Researcher: The target is a Streptomyces protein of peptidase inhibitor family I36, and the site spans strands and loops.

Target sequence: MLASVALAAGGTVATATPASAAQACPADNLCLYASTGFNNMGLRTVKTSECFQLAFYNLIDGDGILSYRNNLSVKAVLWHTSNVNLEWVADGTISAGSFSSNTSGNFSDAVLVCTGGRSPYWSQA

Starting nanobody: QLQLVESGGGLVQAGGSMRLSCAASRNIRSSLIGWHRQAPGKQRELVAKIQGSNTYPADSVKGRFTISRDNTKNTVYLQMNSLKVEDTAVYYCAAVDSLPRYLYWGQGTQVTVSS

Modelled complex:
């Protein structure tokens, strides 16, 4: 009962459950976070057919994307490059409507995200 | 960021030769650079790559195509000899930056080999 009433008091927000710095992902947005538990948002986008370089959003350091919410109606695919073949390699797909509070570093090699099946070859940096 | 601009494509008769150039917008001394091609209705394929002084042509062009670089001009070349009609494609220059390891891709240059 304690934390929900504190909004009226002003000054400090006393919270019991939302003590994490979770950052809400608006409807119809893809949100990618650099920390677990939906913290440290790096990318937020409404674009349903676009590619984004993750380095510009501070999403490549350490284990990369550590949590996500995909409130878009389309999937997002994560990509890294193959130095051997000079090609894009998919790391995995974030399905429309899906979320994860902890990716366990599954996207740690990713450098690009593309929504709506957009080809990484059309991303043009 | 890295920009790549291909040039040198055009029409050539089978058995002929052509040199493609890929001009980079900055220093490529430590980059892995290569050429892909895509023929109409076909998937892209790696043609050749270069890293440092080591070159790696694909089997389909080995002995006919040579990749090289001039680091003072930030340019990579693809010398194509003994051209065949099946070499007709759009040729794309590609480079992988060292940090982050992002793939850069040119807009391509058309090579058409007529019989």
């Amino acid at each position: 009962m304690l934390a929900s009433v504190a909004l009226a008091a002003g000054g400090t927000v006393a919270t019991a459950t939302p003590a994490s710095a979770a950052q809400a992902c608006p409807a119809d947005n893809l949100c990618l976070y650099a920390s677990t538990g939906f913290n440290n948002m790096g990318l937020r986008t409404v674009k349903t057919s676009e590619c984004f370089q993750l380095a510009f959003y501070n999403l490549i350091d350490g284990d990369g994307i550590l949590s996500y919410r995909n409130n878009l109606s389309v999937k997002a695919v994560l990509w890294h490059t193959s130095n051997v073949n000079l090609e894009w390699v998919a790391d995995g797909t974030i399905s429309a409507g899906s979320f994860s509070s902890n990716t366990s570093g599954n996207f740690s090699d990713a450098v690009l995200v593309c929504t709506g099946g957009r080809s990484p070859y059309w991303s043009q940096a | 960021q890295l920009q790549l601009v291909e040039s040198g494509g055009g029409l050539v008769q089978a058995g002929g030769s052509m040199r493609l150039s890929c001009a980079a917008s900055r220093n490529i001394r430590s980059s892995l650079i290569g050429w892909h091609r895509q023929a109409p209705g076909k998937q892209r394929e790696l043609v050749a790559k270069i890293q440092g002084s080591n070159t790696y042509p694909a089997d389909s062009v080995k002995g006919r195509f040579t990749i090289s670089r001039d680091n003072t001009k930030n340019t990579v070349y693809l010398q194509m000899n003994s051209l065949k009609v099946e070499d007709t494609a759009v040729y794309y220059c590609a480079a992988v930056d060292s940090l982050p390891r992002y793939l850069y891709w040119g807009q391509g240059t058309q090579v058409t080999v007529s019989s």

How do they meet?

Modeller: All structures and outcomes here are computed; none is measured. Numbering each chain sequentially, the binder's CDR1, CDR2 and framework meet the target's N83 to L86 stretch, while CDR3 reaches target Q53, T81, L86, W88 and V111. Each candidate is compared with the baseline, the best design so far.

Researcher: Take I33W, Y102L and L103E. In CDR1, I33 grazes target L86; in CDR3, Y102 touches target Q53 and V111, and L103 target T81, L86, E87 and W88. Does this candidate retain less predicted affinity?

Modeller: Yes, far less, with no reliable pose. Burying glutamate may be costly, but the mutations cannot be separated.

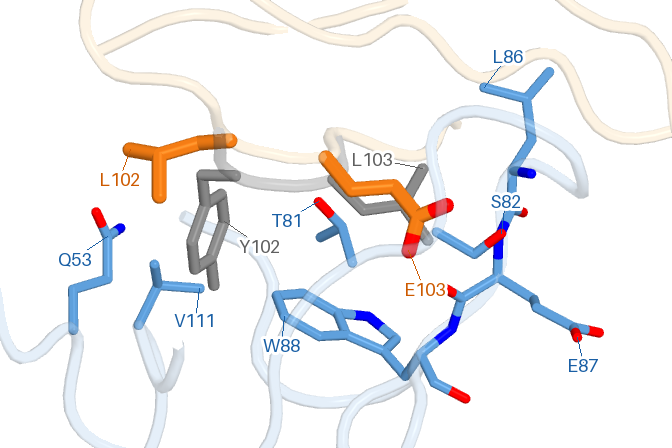
Y102L and L103E overlaid on the baseline pose near target Q53, L86 and W88, with old side chains gray, new ones orange and target residues blue. Each close-up shows one of several predicted models, with close polar atoms joined by dashes; the text follows the consensus of the predictions, so the two can differ.

Researcher: Assume Y102R alone replaces the ring against target Q53 and V111. Is binding predicted to drop?

Modeller: Yes, predicted to drop steeply. No convincing pose emerges, suggesting that this partly nonpolar patch accepts charge poorly.

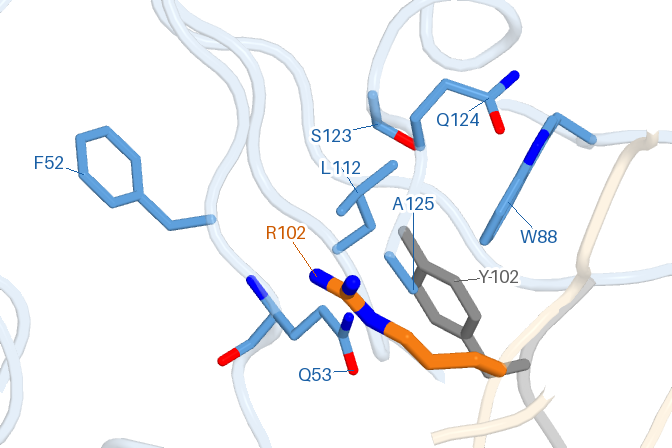
Y102R overlaid on the baseline pose near target Q53, W88 and L112.

Researcher: Binder G34 skims target L86, Y102 meets target Q53 and V111, and Y104 has no lasting contact. Is binding diminished with G34E, Y102N and Y104M?

Modeller: Yes, greatly diminished in the prediction, and the pose is uncertain. Losing the ring or crowding target L86 could be responsible.

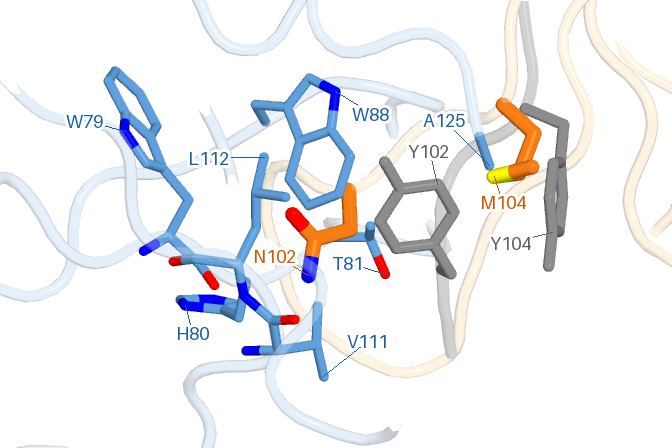
Y102N and Y104M overlaid on the baseline pose near target W88 and V111.

Researcher: Y102F removes the hydroxyl from the ring touching target Q53 and V111. Does that make a weaker binder?

Modeller: Not weaker; predicted stronger, in fact, and it becomes the baseline. F102 keeps both contacts and adds target W88 and L112, while binder Y92 gains target W122. The ring probably settles better among nonpolar neighbours without a hydroxyl to bury.

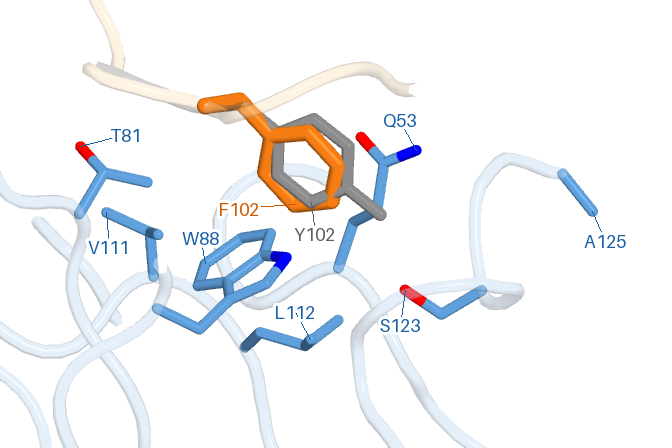
Y102F beside target Q53, W88, V111 and L112.

Researcher: In CDR1, L32 rests against target N83 and L86, and I33 grazes the latter; in CDR3, P100 touches target I60. What are L32I, I33L and P100L likely to do?

Modeller: Likely enhance binding, the prediction says, so all three carry forward. The CDR1 contacts persist, and L100 only brushes target Q53 and V111. Binder K49 gains target L86, R101 gains target V111, and L103's backbone hydrogen-bonds to target Q124. Removing proline may let CDR3 adjust, though no mutation is isolated.

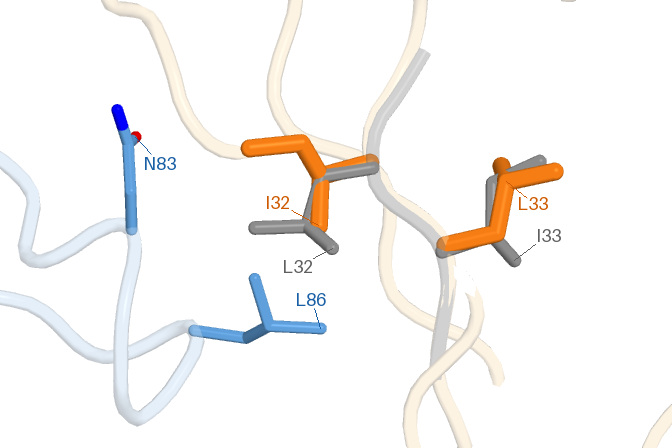
L32I and I33L beside target N83 and L86.

Researcher: Binder A94 touches target L86; L103 touches target T81, L86, E87 and W88. Is binding gained or reduced with A94I and L103I?

Modeller: Predicted binding is sharply reduced. Both keep their packing partners, but backbone hydrogen bonds to target Q124 disappear, as does binder H36's packing against target L86. Two side chains branched near the backbone may fit awkwardly.

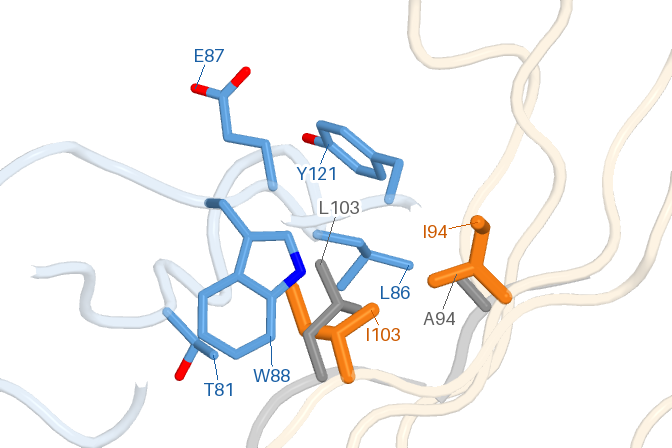
A94I and L103I beside target L86, E87 and W88.

Researcher: Binder R101 meets target T81 and V111; F102 meets target Q53, W88, V111 and L112. Does the R101N, F102T candidate retain less affinity?

Modeller: Yes, it is predicted to retain much less. N101 keeps only its backbone hydrogen bond to target T81, and T102 reaches only target W88. Smaller polar residues probably underfill this patch.

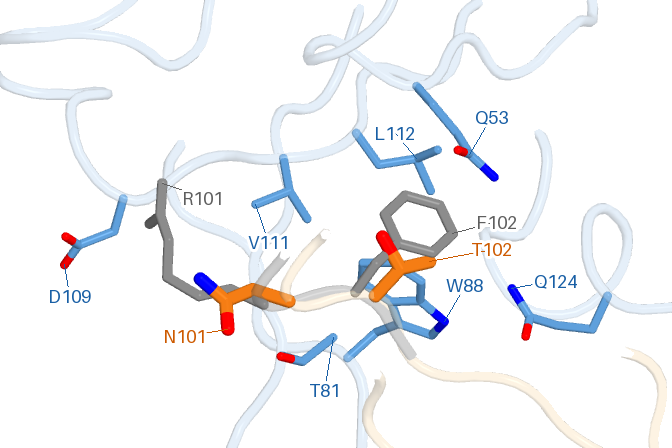
R101N and F102T beside target T81, W88 and V111.

Researcher: Assume F102V alone replaces that same ring. Is binding predicted to drop?

Modeller: Yes, predicted to drop. Valine keeps target Q53 and W88 but misses V111 and L112, so reach seems to matter alongside hydrophobicity.

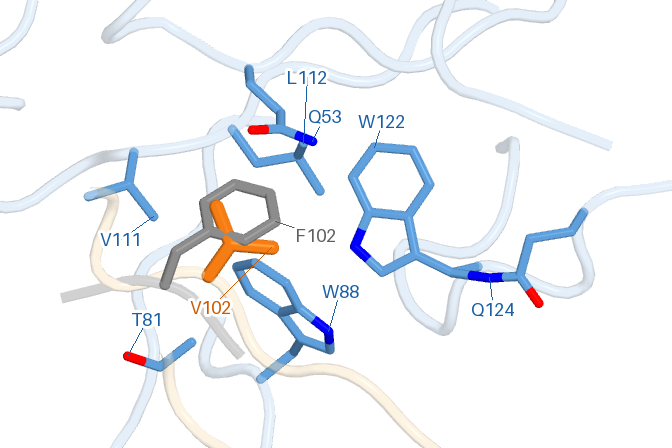
F102V beside target Q53, W88, V111 and L112.

Researcher: G34R, F102Y and L103F alter the glycine skimming target L86 and both residues against target W88. Is binding diminished?

Modeller: Yes, modelled binding is severely diminished, without a dependable pose. Restoring the hydroxyl reverses an earlier gain, and the added bulk may crowd target L86.

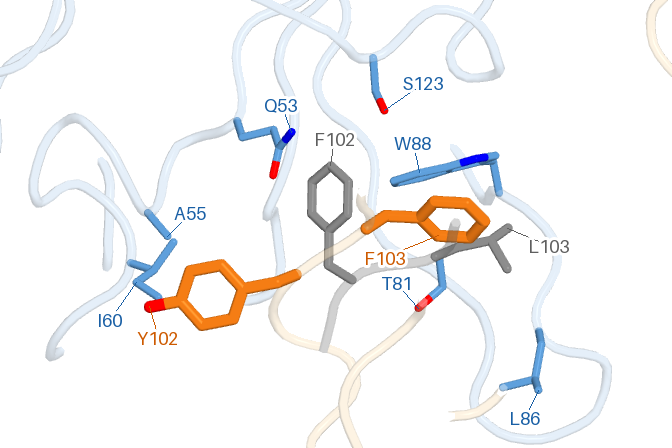
F102Y and L103F near target Q53, L86 and W88.

Researcher: Does L103I alone, changing the leucine against target T81, L86, E87 and W88, make a weaker binder?

Modeller: Yes, a weaker binder by prediction. Isoleucine loses target E87, W88 and the Q124 hydrogen bond, suggesting that branch position matters. The larger fall alongside A94I implies that mutation adds harm.

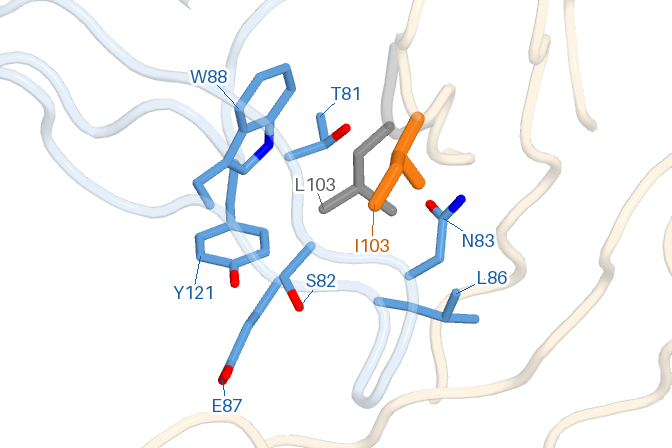
L103I beside target T81, L86, E87 and W88.

Researcher: Binder V96 and L103 press against target L86, which L33 grazes. What are L33N, V96Y and L103W likely to do?

Modeller: Likely diminish predicted binding, by a lot. N33 has no stable contact, Y96 merely brushes target N83, and W103 hydrogen-bonds to that residue but loses target E87 and W88. The large rings probably disturb the fit.

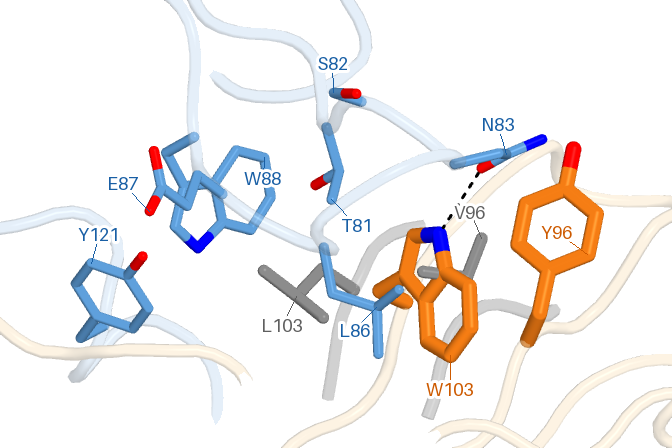
V96Y and L103W beside target N83, L86 and W88.

Researcher: Is binding gained or reduced with L103R, replacing the leucine against target L86 and W88?

Modeller: Heavily reduced, as computed, with no trustworthy pose. A long, charged side chain probably suits those nonpolar neighbours poorly.

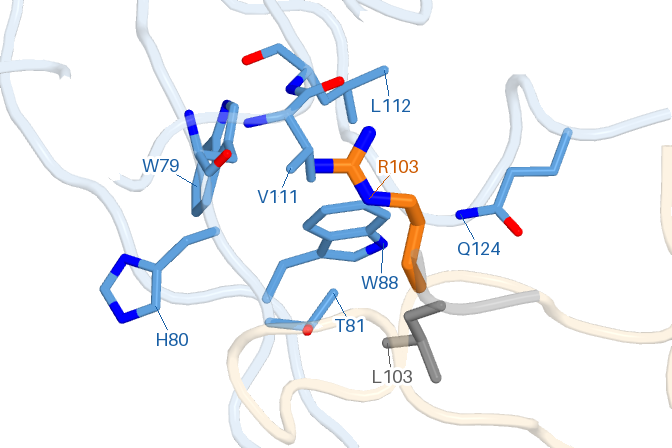
L103R overlaid on the baseline pose near target T81, W88 and V111.

Researcher: Binder G34 skims target L86, V96 rests against it, and L100 brushes target Q53 and V111. Does the G34N, V96Q, L100V candidate retain less affinity?

Modeller: Yes, far less predicted affinity, and its placement is unresolved. Polar amides beside target L86 may be the cause, though neither is isolated.

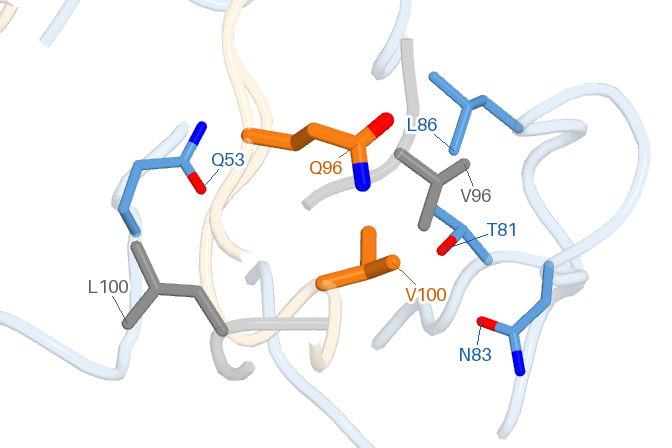
V96Q and L100V near target Q53, N83 and L86.

Researcher: Assume P57Y is introduced in CDR2, where proline makes no consistent target contact. Is binding predicted to drop?

Modeller: No, predicted to stay about level, and the baseline keeps proline. Tyrosine finds no regular partner either, probably being too distant.

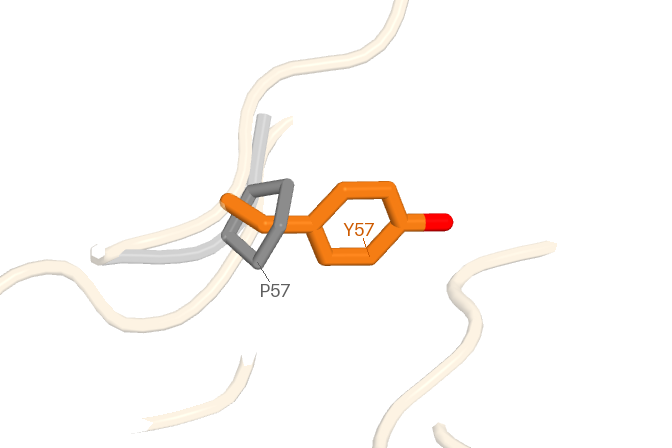
P57Y, with no target residue near enough to draw.

Researcher: Binder I32 lies against target N83 and L86. Is binding diminished with I32Y?

Modeller: Yes, predicted binding is greatly diminished, with no credible pose. A space that accepts leucine or isoleucine may be too tight for tyrosine.

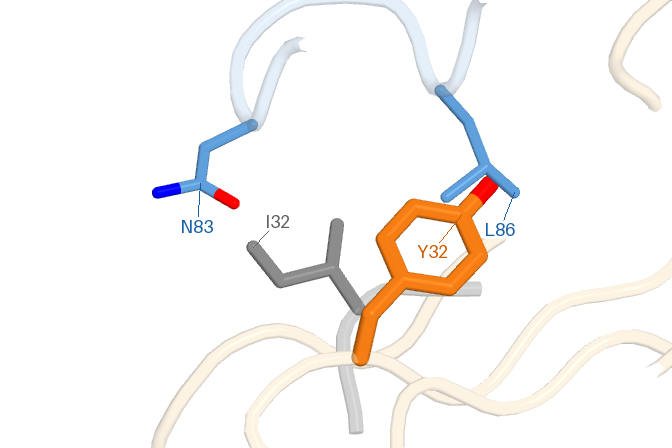
I32Y near target N83 and L86.

Researcher: In CDR2, K49 hydrogen-bonds to the target backbone at N83 and V84, while binder F102 and L103 meet target W88. Do K49R, F102E and L103V make a weaker binder?

Modeller: Yes, a far weaker one in the model, lacking a reliable pose. Replacing the ring with a charge is one plausible cause among the three mutations.

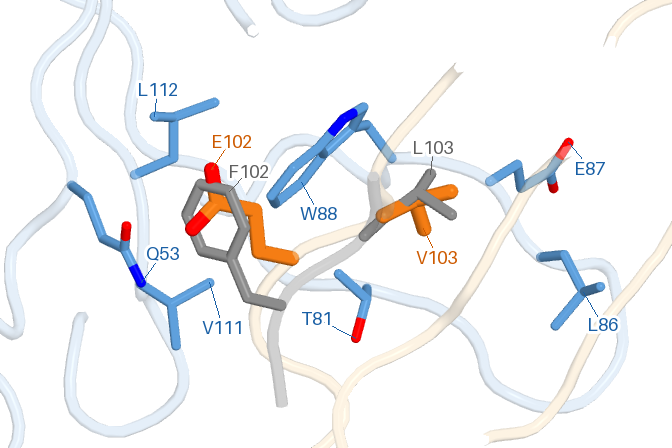
F102E and L103V overlaid on the baseline pose near target L86, W88 and V111.

Researcher: In CDR3, V96 touches target L86, and L99 has no persistent contact. What are V96L and L99R likely to do?

Modeller: Likely enhance binding, by prediction, and both join the baseline. L96 reaches target T81 and N83 as well as L86, although binder L103 gives up target T81. R99 stays unengaged, so leucine's longer reach is the likelier explanation, but it is not isolated.

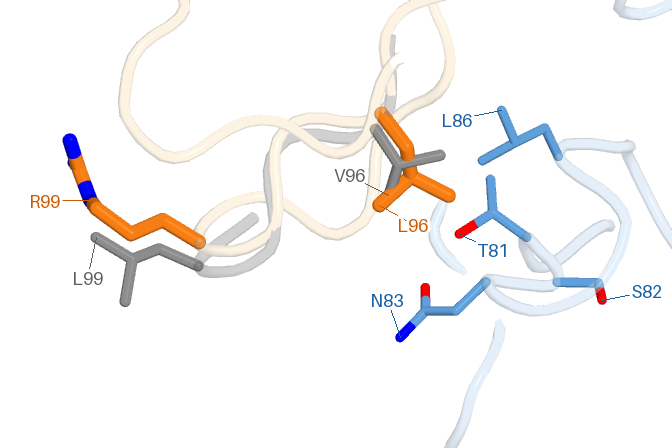
V96L and L99R with target T81, N83 and L86.

Researcher: Binder L96 now meets target T81, N83 and L86, and L103 target L86, E87 and W88. Is binding gained or reduced with L96I and L103M?

Modeller: Predicted binding is reduced. M103 keeps the same partners, while I96 loses target T81. Isoleucine's shape may limit its reach, though methionine could contribute.

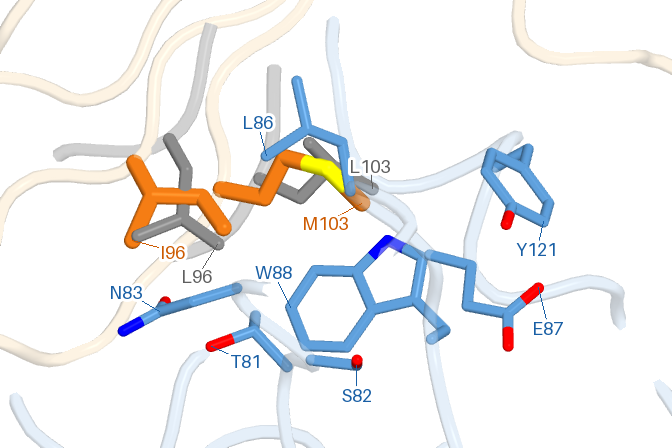
L96I and L103M beside target T81, L86 and W88.

Researcher: K49V replaces the lysine that touches target L86 and hydrogen-bonds to target N83 and V84. Does it retain less affinity?

Modeller: Yes, far less is predicted. Valine still touches target L86 but cannot donate those hydrogen bonds, suggesting that they anchor the target loop.

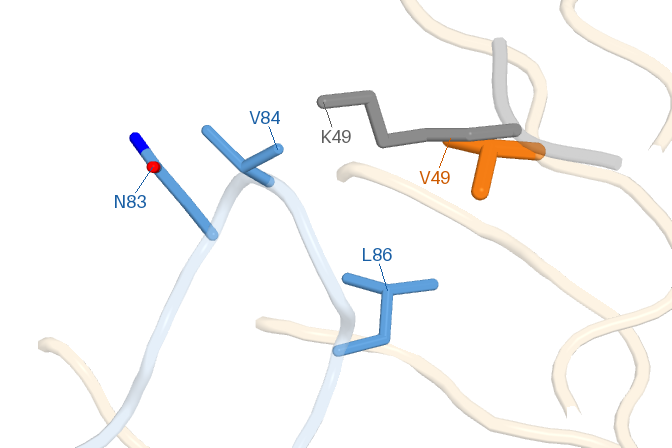
K49V beside target N83, V84 and L86.

Researcher: Which design is best overall?

Modeller: The one carrying L32I, I33L, V96L, L99R, P100L and Y102F. It is predicted to bind far better than the start, with a confidently modelled interface.

Final sequence: QLQLVESGGGLVQAGGSMRLSCAASRNIRSSILGWHRQAPGKQRELVAKIQGSNTYPADSVKGRFTISRDNTKNTVYLQMNSLKVEDTAVYYCAALDSRLRFLYWGQGTQVTVSS

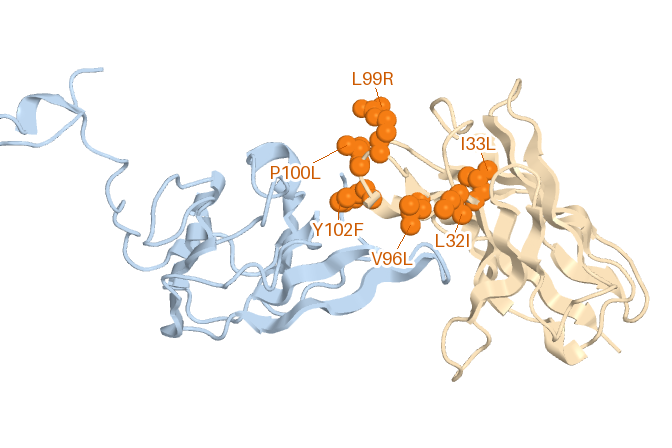
The final complex, with the target pale blue, the binder pale orange and mutated side chains as orange spheres.

Researcher: What does this target want from a binder?

Modeller: The predictions favor closely fitting aliphatic side chains around target L86: isoleucine at binder position 32, and leucine at 96 and 103. They favor phenylalanine at binder 102, spanning target Q53, W88, V111 and L112, and lysine at binder 49 to hydrogen-bond to the target backbone. Binder H36 and R101 supply further hydrogen bonds.

They disfavor tyrosine at binder 32, valine at 49, arginine at 102 or 103, a smaller side chain or a hydroxyl at 102, and even isoleucine at 103. Enlarging binder G34 or A94, or putting a polar or aromatic residue at 96, also looks unfavorable, though that evidence comes only from combined mutations.